Ranking variants of an antibody against PemK

The starting design is an antibody Fv that sits across strands and loops of the growth inhibitor PemK, from Actinomycetota. Its heavy chain makes most of the contacts, while its light chain meets arginines in a target loop. All structures and binding outcomes here are computed, and none has been measured.

The target sequence, which may be one domain of the protein: MRGDVYQLRAPRDARGHEQQGRRFAVVVQADDFDMLSTWMVAPTSTSARPATFRPVIERDGTATRVLVEQTSAVDPTRLGEQVGRLSFEEQRAIDAALRLLLAL

The starting design: VH: QITLKESGPTLVKPTQTLTLTCTVSGFSVADLNIHWIRQPPGKALEWLGVIELGGRKVYNAAFMSRLTITKDNSKNQVVLTMNNMDPVDTATYYCARKEWDVFQFVYWGQGTLVTVSS VL: DIQMTQSPSSLSASVGDRVTITCKASQDIDDDLAWYQQKPGKAPKLLIYDASSRATGVPDRFSGSGYGTDFTFTISSLQPEDIATYFCQQDFLTPYTFGQGTKLEIK

Structure prediction before any mutation:
Amino acid sequence: MRGDVYQLRAPRDARGHEQQGRRFAVVVQADDFDMLSTWMVAPTSTSARPATFRPVIERDGTATRVLVEQTSAVDPTRLGEQVGRLSFEEQRAIDAALRLLLAL
Amino acid sequence: QITLKESGPTLVKPTQTLTLTCTVSGFSVADLNIHWIRQPPGKALEWLGVIELGGRKVYNAAFMSRLTITKDNSKNQVVLTMNNMDPVDTATYYCARKEWDVFQFVYWGQGTLVTVSS
Amino acid sequence: DIQMTQSPSSLSASVGDRVTITCKASQDIDDDLAWYQQKPGKAPKLLIYDASSRATGVPDRFSGSGYGTDFTFTISSLQPEDIATYFCQQDFLTPYTFGQGTKLEIK
Repeated sequence: MRGDVYQLRAPRDARGHEQQGRRFAVVVQADDFDMLSTWMVAPTSTSARPATFRPVIERDGTATRVLVEQTSAVDPTRLGEQVGRLSFEEQRAIDAALRLLLAL
Repeated sequence: QITLKESGPTLVKPTQTLTLTCTVSGFSVADLNIHWIRQPPGKALEWLGVIELGGRKVYNAAFMSRLTITKDNSKNQVVLTMNNMDPVDTATYYCARKEWDVFQFVYWGQGTLVTVSS
Repeated sequence: DIQMTQSPSSLSASVGDRVTITCKASQDIDDDLAWYQQKPGKAPKLLIYDASSRATGVPDRFSGSGYGTDFTFTISSLQPEDIATYFCQQDFLTPYTFGQGTKLEIK
């Protein structure tokens, strides 16, 4: 569902040995499309530079930025477990970032 | 602080239905993913399935025809139901929760041994 | 399903020895591998996650390494309290699967 947060596995570089920090994927598509074979999600990053279109969300005392500009289609079977949902204010911040990025 | 405790019958006859309850203390089950994992005596652990905080259920295909996991938020409980029990289903049954920091099973119940025999 | 094959199935070693246990996945699982310790009559205890990261409160003598299909768990200097069975587990795809375990005994 829109605003659901999932564990995300990051692609690894060619060296493949570095541990990645805990990362998430935020579902940004409308709920009516949850049956599709791919979902639209925005990844998170704790190391990303701040931007107006990168809202901060908090999970288990850890703040992270949602990289709304990197929204992509993913196969939902490659997401990990659901780890939570966005608050109302977090969802509004994601909505604002989408409007900004897409000139809506 | 967060604790999990399995309860239910310790002896079940073949063909009967097993119902086990995982009671959660110290946190609301509505905000948790609860997994069921079993261990036959002297054998490897087997993951049975999960009920996620949003209500999504994922079952191990080997068990999905006889397995149901449900959540009762008012009792802070997760319930495992497994139909048509067989002696090979004799195992210690655990409920477990992953910790967010590591996304691995850190919180386990003490386990309950279920014996399936005539 | 991803099969996890663990070696050896049992092991006997002396206090102070270096102990090594291996785990092989039937397909590439990146670093999505955990190691657990289980003592008789107890639930498993997480030791290592993401192939090489120690869980909170786990002593430095426990370590892990690997990526892809081949993984190694090491106890650098065996202690008497380390008598247990050790399991690997993949967290790459459901159903999550476990190795059959390595029983560790002290001579």

Residues are numbered sequentially along each chain, not by an antibody scheme. Heavy-chain Asn33 and His35 hydrogen-bond to target Glu81, and heavy-chain Lys98 forms a salt bridge with it. Heavy-chain Leu53 lies along target Gln82, Val83 and Gly84, while heavy-chain Trp100 and Phe103 cover neighbouring surface. Light-chain Asp31 and Asp32 pair with target Arg12 and Arg9, respectively. Each mutant is compared with the template, the best design so far, which at first is this one.

Which way does glutamate in place of light-chain Asp32 shift predicted affinity? Neither way; it is about unchanged, and the template keeps aspartate. This CDR-L1 aspartate forms a salt bridge with target Arg9, which the longer glutamate only grazes. The backbone hydrogen bond from heavy-chain Gly54 to target Gln82 also disappears. Neither contact seems essential in this design.

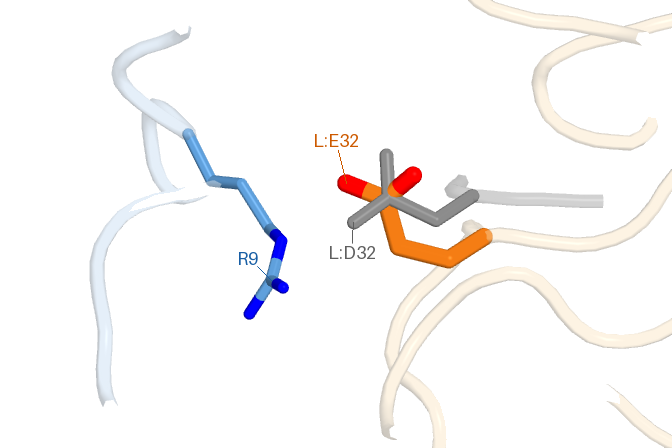
Glutamate in place of light-chain Asp32 near target Arg9, with the old side chain gray, the new one orange and target residues blue. Throughout, dashed lines are the polar contacts of just the one model drawn; the description keeps to bonds found in a majority of the models.

Does asparagine in place of heavy-chain Phe103 enhance predicted binding? No, it is expected to reduce binding, so phenylalanine stays. The ring, in CDR-H3, rests against target Gln7, Arg22 and Phe24. The short asparagine may be unable to reach that surface, but the mutant cannot be placed reliably on the target, so its contacts are unknown.

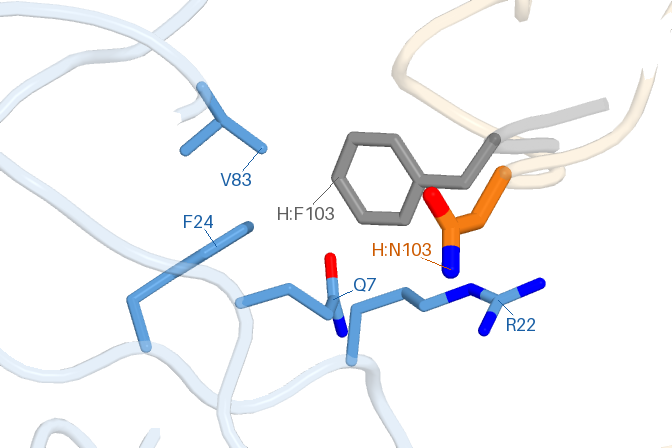
Asparagine in place of heavy-chain Phe103, with target Gln7, Arg22, Phe24 and Val83.

Is the antibody predicted to be a worse binder than the template with histidine in place of heavy-chain Leu32? No, it is computed to bind better, and this mutant becomes the template. Neither side chain makes a consistent target contact from this CDR-H1 position, and elsewhere heavy-chain Leu53 loses touch with target Val83. The contacts do not explain the gain. An effect on the loop carrying heavy-chain Asn33 and His35 is one possibility.

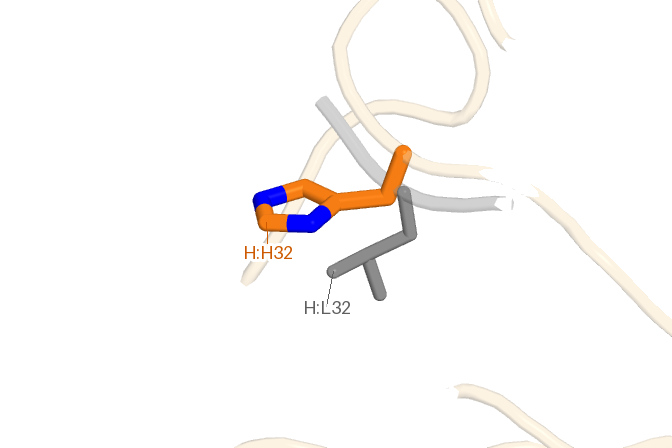
Histidine in place of heavy-chain Leu32, with no target residue close enough to be drawn.

Does asparagine in place of heavy-chain Glu52 compromise modelled recognition of the target? Yes, binding is predicted to weaken, and the mutation is set aside. In the template, this CDR-H2 glutamate lies against target Glu81 and Gln82. Asparagine trades that packing for a hydrogen bond to Gln82. Removing an acid from beside another acid might look helpful, but the fit of the longer side chain appears to matter more.

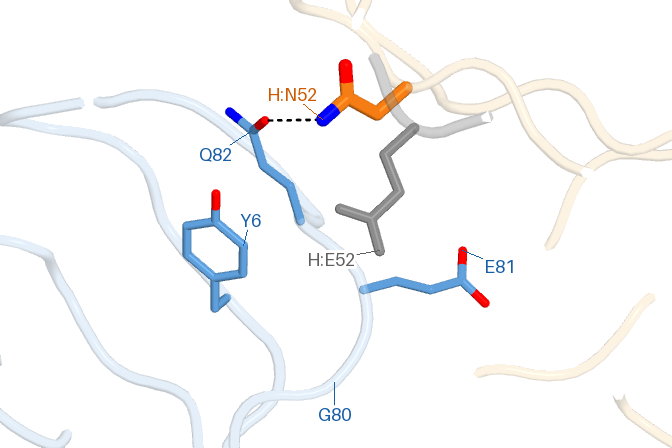
Asparagine in place of heavy-chain Glu52, with target Tyr6, Gly80, Glu81 and Gln82.

In which direction does threonine in place of heavy-chain Gly54 push predicted binding? Nowhere much; it stays about level, and the template is unchanged. The glycine, in CDR-H2, hydrogen-bonds through its backbone to target Gln82. Threonine lacks that bond and only brushes target Gln82 and Arg85. There seems to be room for a small side chain here, though this one brings no evident benefit.

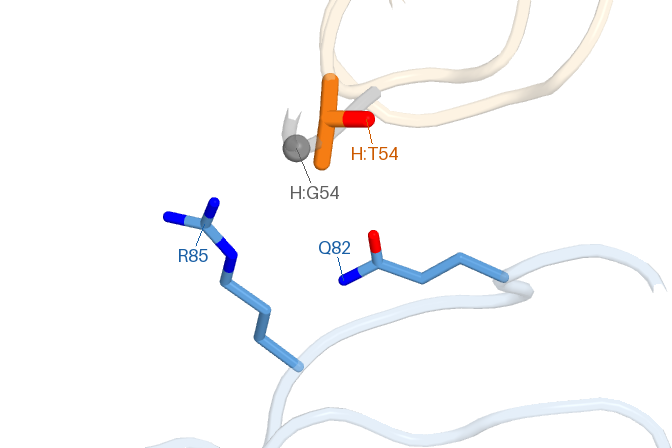
Threonine in place of heavy-chain Gly54, with target Gln82 and Arg85.

Which way does predicted affinity move with aspartate in place of heavy-chain Asn33? Downward by a wide margin, so asparagine stays. From CDR-H1, it hydrogen-bonds to target Glu81 and to the backbone of target Gln82, whereas the mutant has no dependable modelled position on the target. Aspartate has nearly the same shape, but it lacks the amide's hydrogen-bond donor and carries a negative charge. It probably turns a partner for Glu81 into a neighbour that repels it.

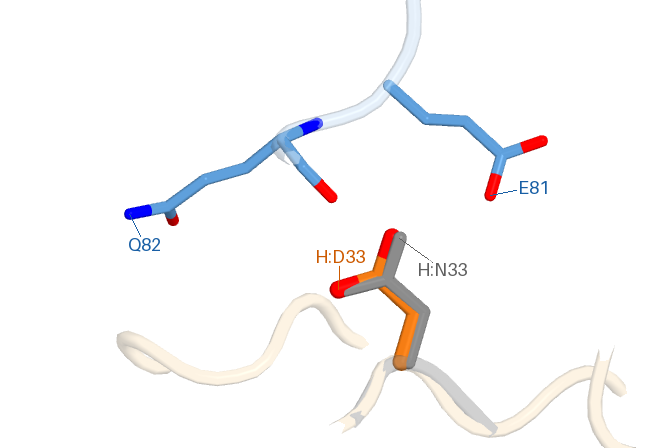
Aspartate in place of heavy-chain Asn33, with the mutant laid onto the template's pose beside target Glu81 and Gln82.

Does glutamine in place of heavy-chain Phe103 enhance modelled binding? Yes, binding is predicted to improve, and glutamine joins heavy-chain His32 in the template. Before the mutation, the ring lies against target Arg22, Phe24 and Val83. Glutamine keeps only the contact with Phe24, while heavy-chain Leu53 regains its contact with target Val83. An aromatic ring is evidently not required. Glutamine is one methylene longer than the asparagine tried earlier, which suggests that an amide suits this partly polar patch provided it can reach it.

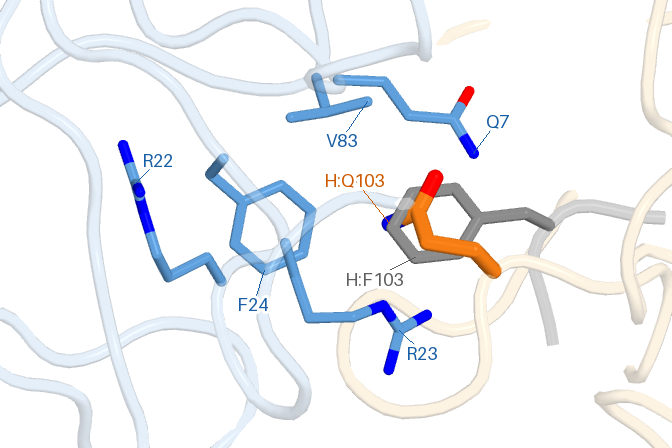
Glutamine in place of heavy-chain Phe103, with target Gln7, Arg22, Arg23, Phe24 and Val83.

Is predicted binding worse than the template's with tyrosine in place of light-chain Leu93? No, it comes out about the same, and leucine is retained. Both side chains make only glancing contact with target Arg9 from this CDR-L3 position. Tyrosine can stack against an arginine or hydrogen-bond to it, but neither interaction appears here, and the extra bulk alone seems to add little.

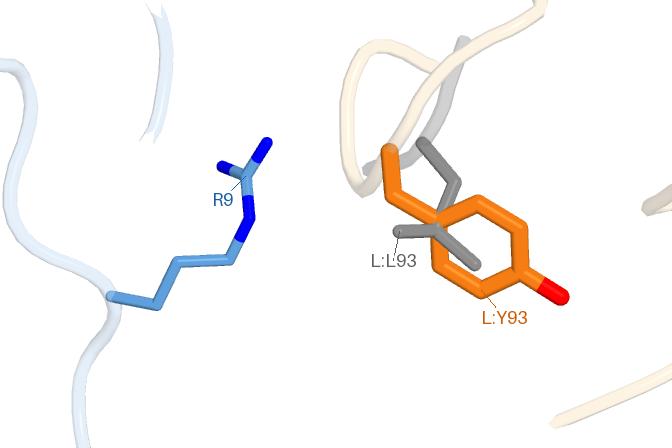
Tyrosine in place of light-chain Leu93, with target Arg9.

Does arginine in place of heavy-chain Lys98 compromise predicted recognition? Yes, it is expected to suffer badly, and the template keeps lysine. Both residues form a salt bridge from CDR-H3 to target Glu81, and arginine also presses against it, but the antibody shifts on the target. Heavy-chain Glu52 and Gly54 gain hydrogen bonds to target Gln82, as does heavy-chain Arg56 to the backbone of target Pro76. Meanwhile, heavy-chain Arg97 loses its salt bridge with target Asp60, and heavy-chain Leu53 and Trp100 part from target Val83 and Thr62, respectively. The bulkier charged group seems to fit only at the expense of the surrounding interface.

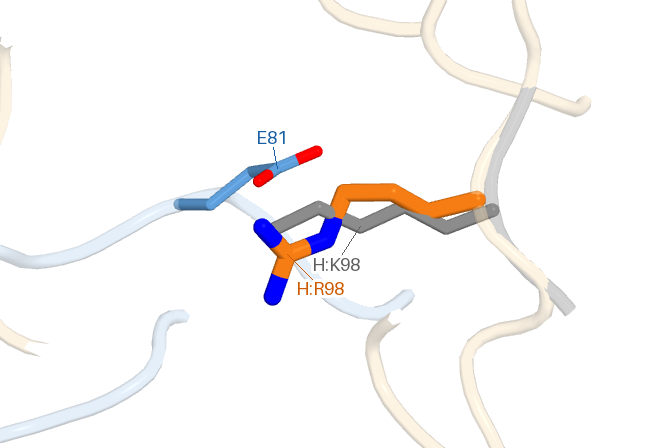
Arginine in place of heavy-chain Lys98 beside target Glu81, with the template laid onto the mutant's pose.

In which direction does asparagine in place of heavy-chain Gly54 push computed binding? Downward, so glycine remains. In the current template, glycine only skims target Gln82 and Arg85. Asparagine makes a hydrogen bond to Gln82, and heavy-chain His32 gains one to target Asp60. These added contacts do not account for the decline. Since threonine is tolerated in an earlier template, a strict need for glycine is an unlikely explanation too.

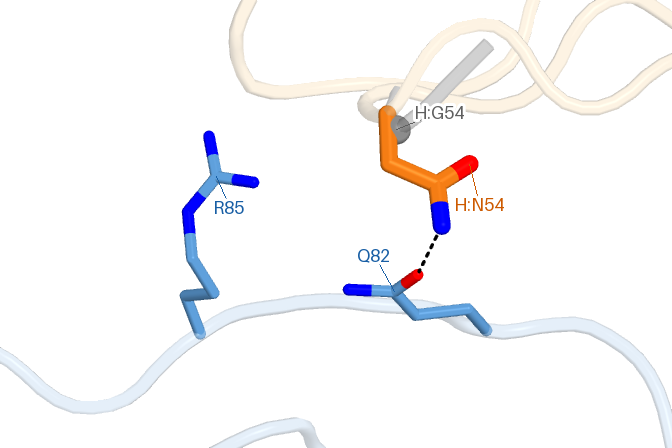
Asparagine in place of heavy-chain Gly54, with target Gln82 and Arg85.

Which way does tyrosine in place of heavy-chain Trp100 shift expected affinity? Downward; it is predicted to drop, and tryptophan stays. This CDR-H3 residue nestles against target Phe24, Arg59, Asp60, Thr62 and Val83. Tyrosine touches the same residues, and heavy-chain Gln103 even gains a hydrogen bond to target Gln7. The contact partners alone do not explain the loss, though tryptophan's broader double ring may cover the patch more completely.

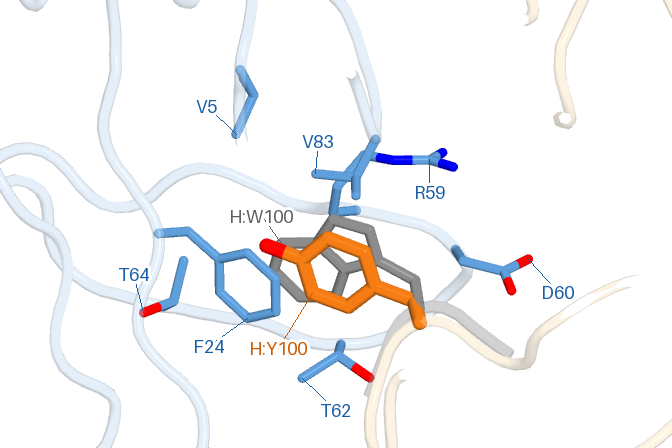
Tyrosine in place of heavy-chain Trp100, with target residues including Phe24, Arg59, Asp60, Thr62 and Val83.

Does arginine in place of heavy-chain Leu53 enhance predicted binding? No, it reduces it sharply in the model, and the mutation is dropped. Leucine lies along target Gln82, Val83 and Gly84 from CDR-H2. Arginine instead meets target Met1, Asp4, Gln82 and Arg85, forming a salt bridge with Asp4 but bringing its positive charge close to Arg85. The antibody moves, with heavy-chain Glu52 and Arg56 now touching target Tyr6. Heavy-chain Trp100 loses target Phe24 and Asp60, and the bridge from heavy-chain Arg97 to Asp60 breaks. Repulsion and disturbed packing probably outweigh the new charge pair.

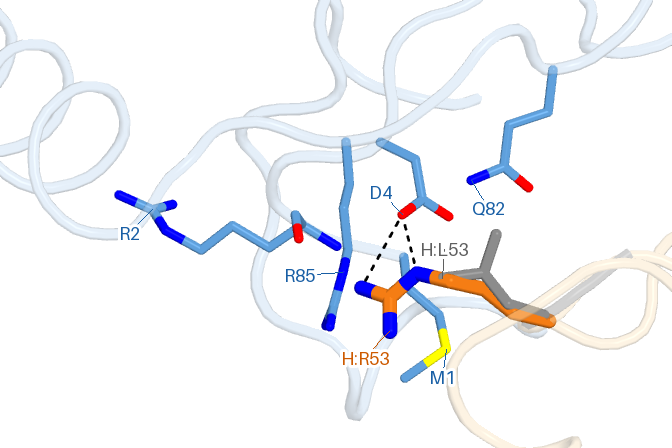
Arginine in place of heavy-chain Leu53 near target Met1, Arg2, Asp4, Gln82 and Arg85, with the template laid onto the mutant's pose.

Is the antibody expected to bind worse than the template with alanine in place of heavy-chain Val50? Yes, it is predicted to bind far worse, so valine is kept. This CDR-H2 valine is only just in contact with target Glu81, and alanine has no lasting target contact. Elsewhere, heavy-chain Arg97 loses its bridge to target Asp60, and heavy-chain Gln103 trades target Phe24 for Gln7. Heavy-chain Lys98 gains packing against target Glu81, and light-chain Asp30 pairs with target Arg12. Valine may act as a support for the residues around Glu81, which would make it more important than its faint contact suggests.

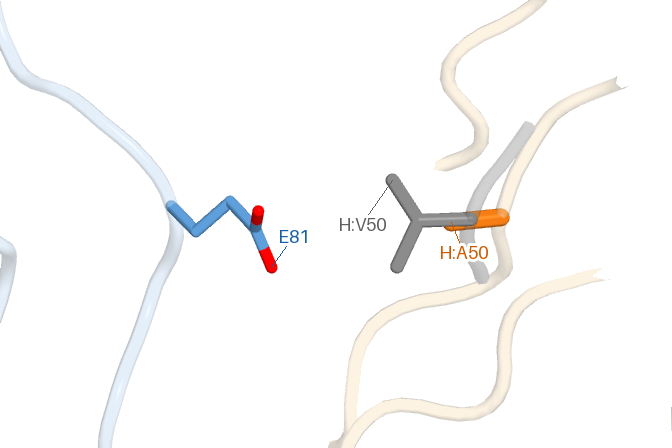
Alanine in place of heavy-chain Val50, with target Glu81.

Does aspartate in place of light-chain Leu93 compromise modelled recognition? No, recognition is predicted to improve, and this mutant becomes the template. Where leucine merely grazes target Arg9, aspartate forms a salt bridge with it. Heavy-chain Gln103 also gains a hydrogen bond to target Gln7. Given that tyrosine makes little difference at the same position, the complementary charge is the likely source of the gain.

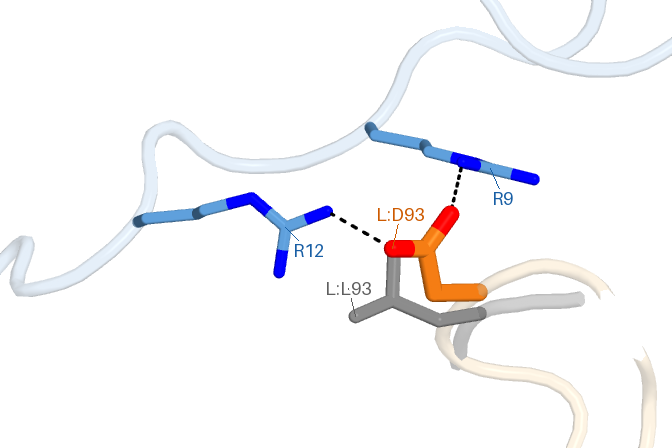
Aspartate in place of light-chain Leu93, with target Arg9 and Arg12.

In which direction does asparagine in place of heavy-chain Glu52 push predicted binding in this newer template? Downward again, and glutamate stays. Glutamate still rests against target Glu81 and Gln82, while asparagine now scarcely reaches Gln82. The backbone of heavy-chain Trp100 gains a hydrogen bond to target Asp60, but heavy-chain His35 loses its bond to target Glu81. The same outcome in both templates supports the idea that glutamate's reach is useful here.

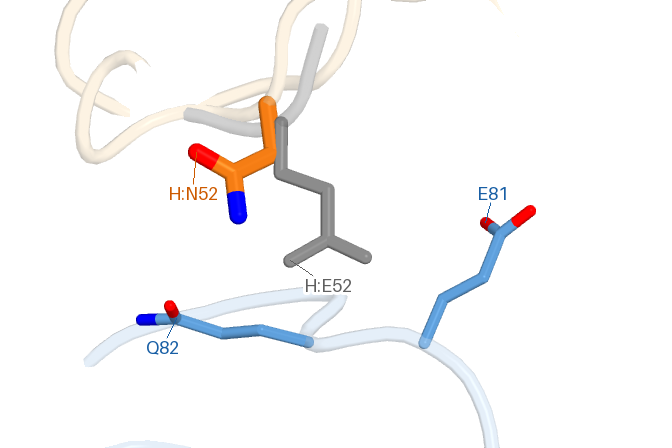
Asparagine in place of heavy-chain Glu52, with target Glu81 and Gln82.

The best design of the series carries histidine in place of heavy-chain Leu32, glutamine in place of heavy-chain Phe103 and aspartate in place of light-chain Leu93. It is predicted to bind far better than the starting design, although confidence in its modelled interface is only moderate.

Its sequence: VH: QITLKESGPTLVKPTQTLTLTCTVSGFSVADHNIHWIRQPPGKALEWLGVIELGGRKVYNAAFMSRLTITKDNSKNQVVLTMNNMDPVDTATYYCARKEWDVQQFVYWGQGTLVTVSS VL: DIQMTQSPSSLSASVGDRVTITCKASQDIDDDLAWYQQKPGKAPKLLIYDASSRATGVPDRFSGSGYGTDFTFTISSLQPEDIATYFCQQDFDTPYTFGQGTKLEIK

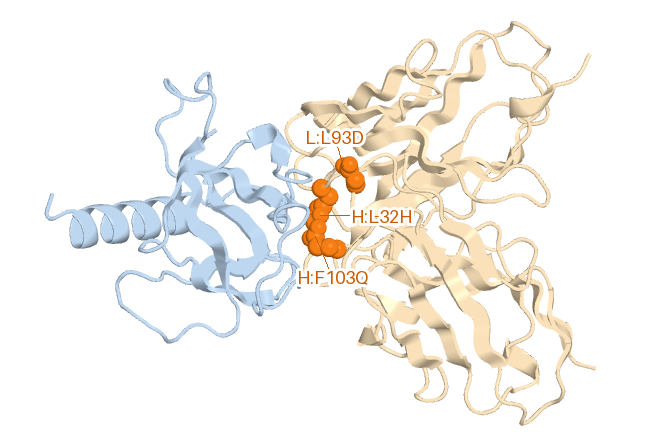
The whole final complex, with the target pale blue, the antibody pale orange and the side chains that differ from the start as orange spheres.

Against this face of PemK, the predictions favor a binder that surrounds target Glu81 with hydrogen-bond donors and a well-fitted positive charge. Heavy-chain Asn33 and His35 and light-chain Tyr96 supply the donors, and heavy-chain Lys98 supplies the charge, with heavy-chain Val50 and Glu52 preferred over the smaller residues tried. For packing, they favor the nonpolar heavy-chain Leu53 along target Gln82 to Gly84 and the broad ring of heavy-chain Trp100, with heavy-chain Arg97 pairing with target Asp60 nearby. Heavy-chain position 103 does best with the long amide of glutamine, and heavy-chain position 32 prefers histidine to leucine for reasons that remain unclear. The target's arginines call for acidic partners: in the final model, light-chain Asp93 pairs with target Arg9, and light-chain Asp32 and Asp91 with target Arg22.

The changes that the predictions disfavor all lie in the heavy chain: an acid at position 33, arginine at 53 or 98, alanine at 50, tyrosine at 100, and asparagine at 52, 54 or 103. Several of these add a hydrogen bond or salt bridge and still lower predicted binding, so a new contact seems worth having only when the fit around it is preserved.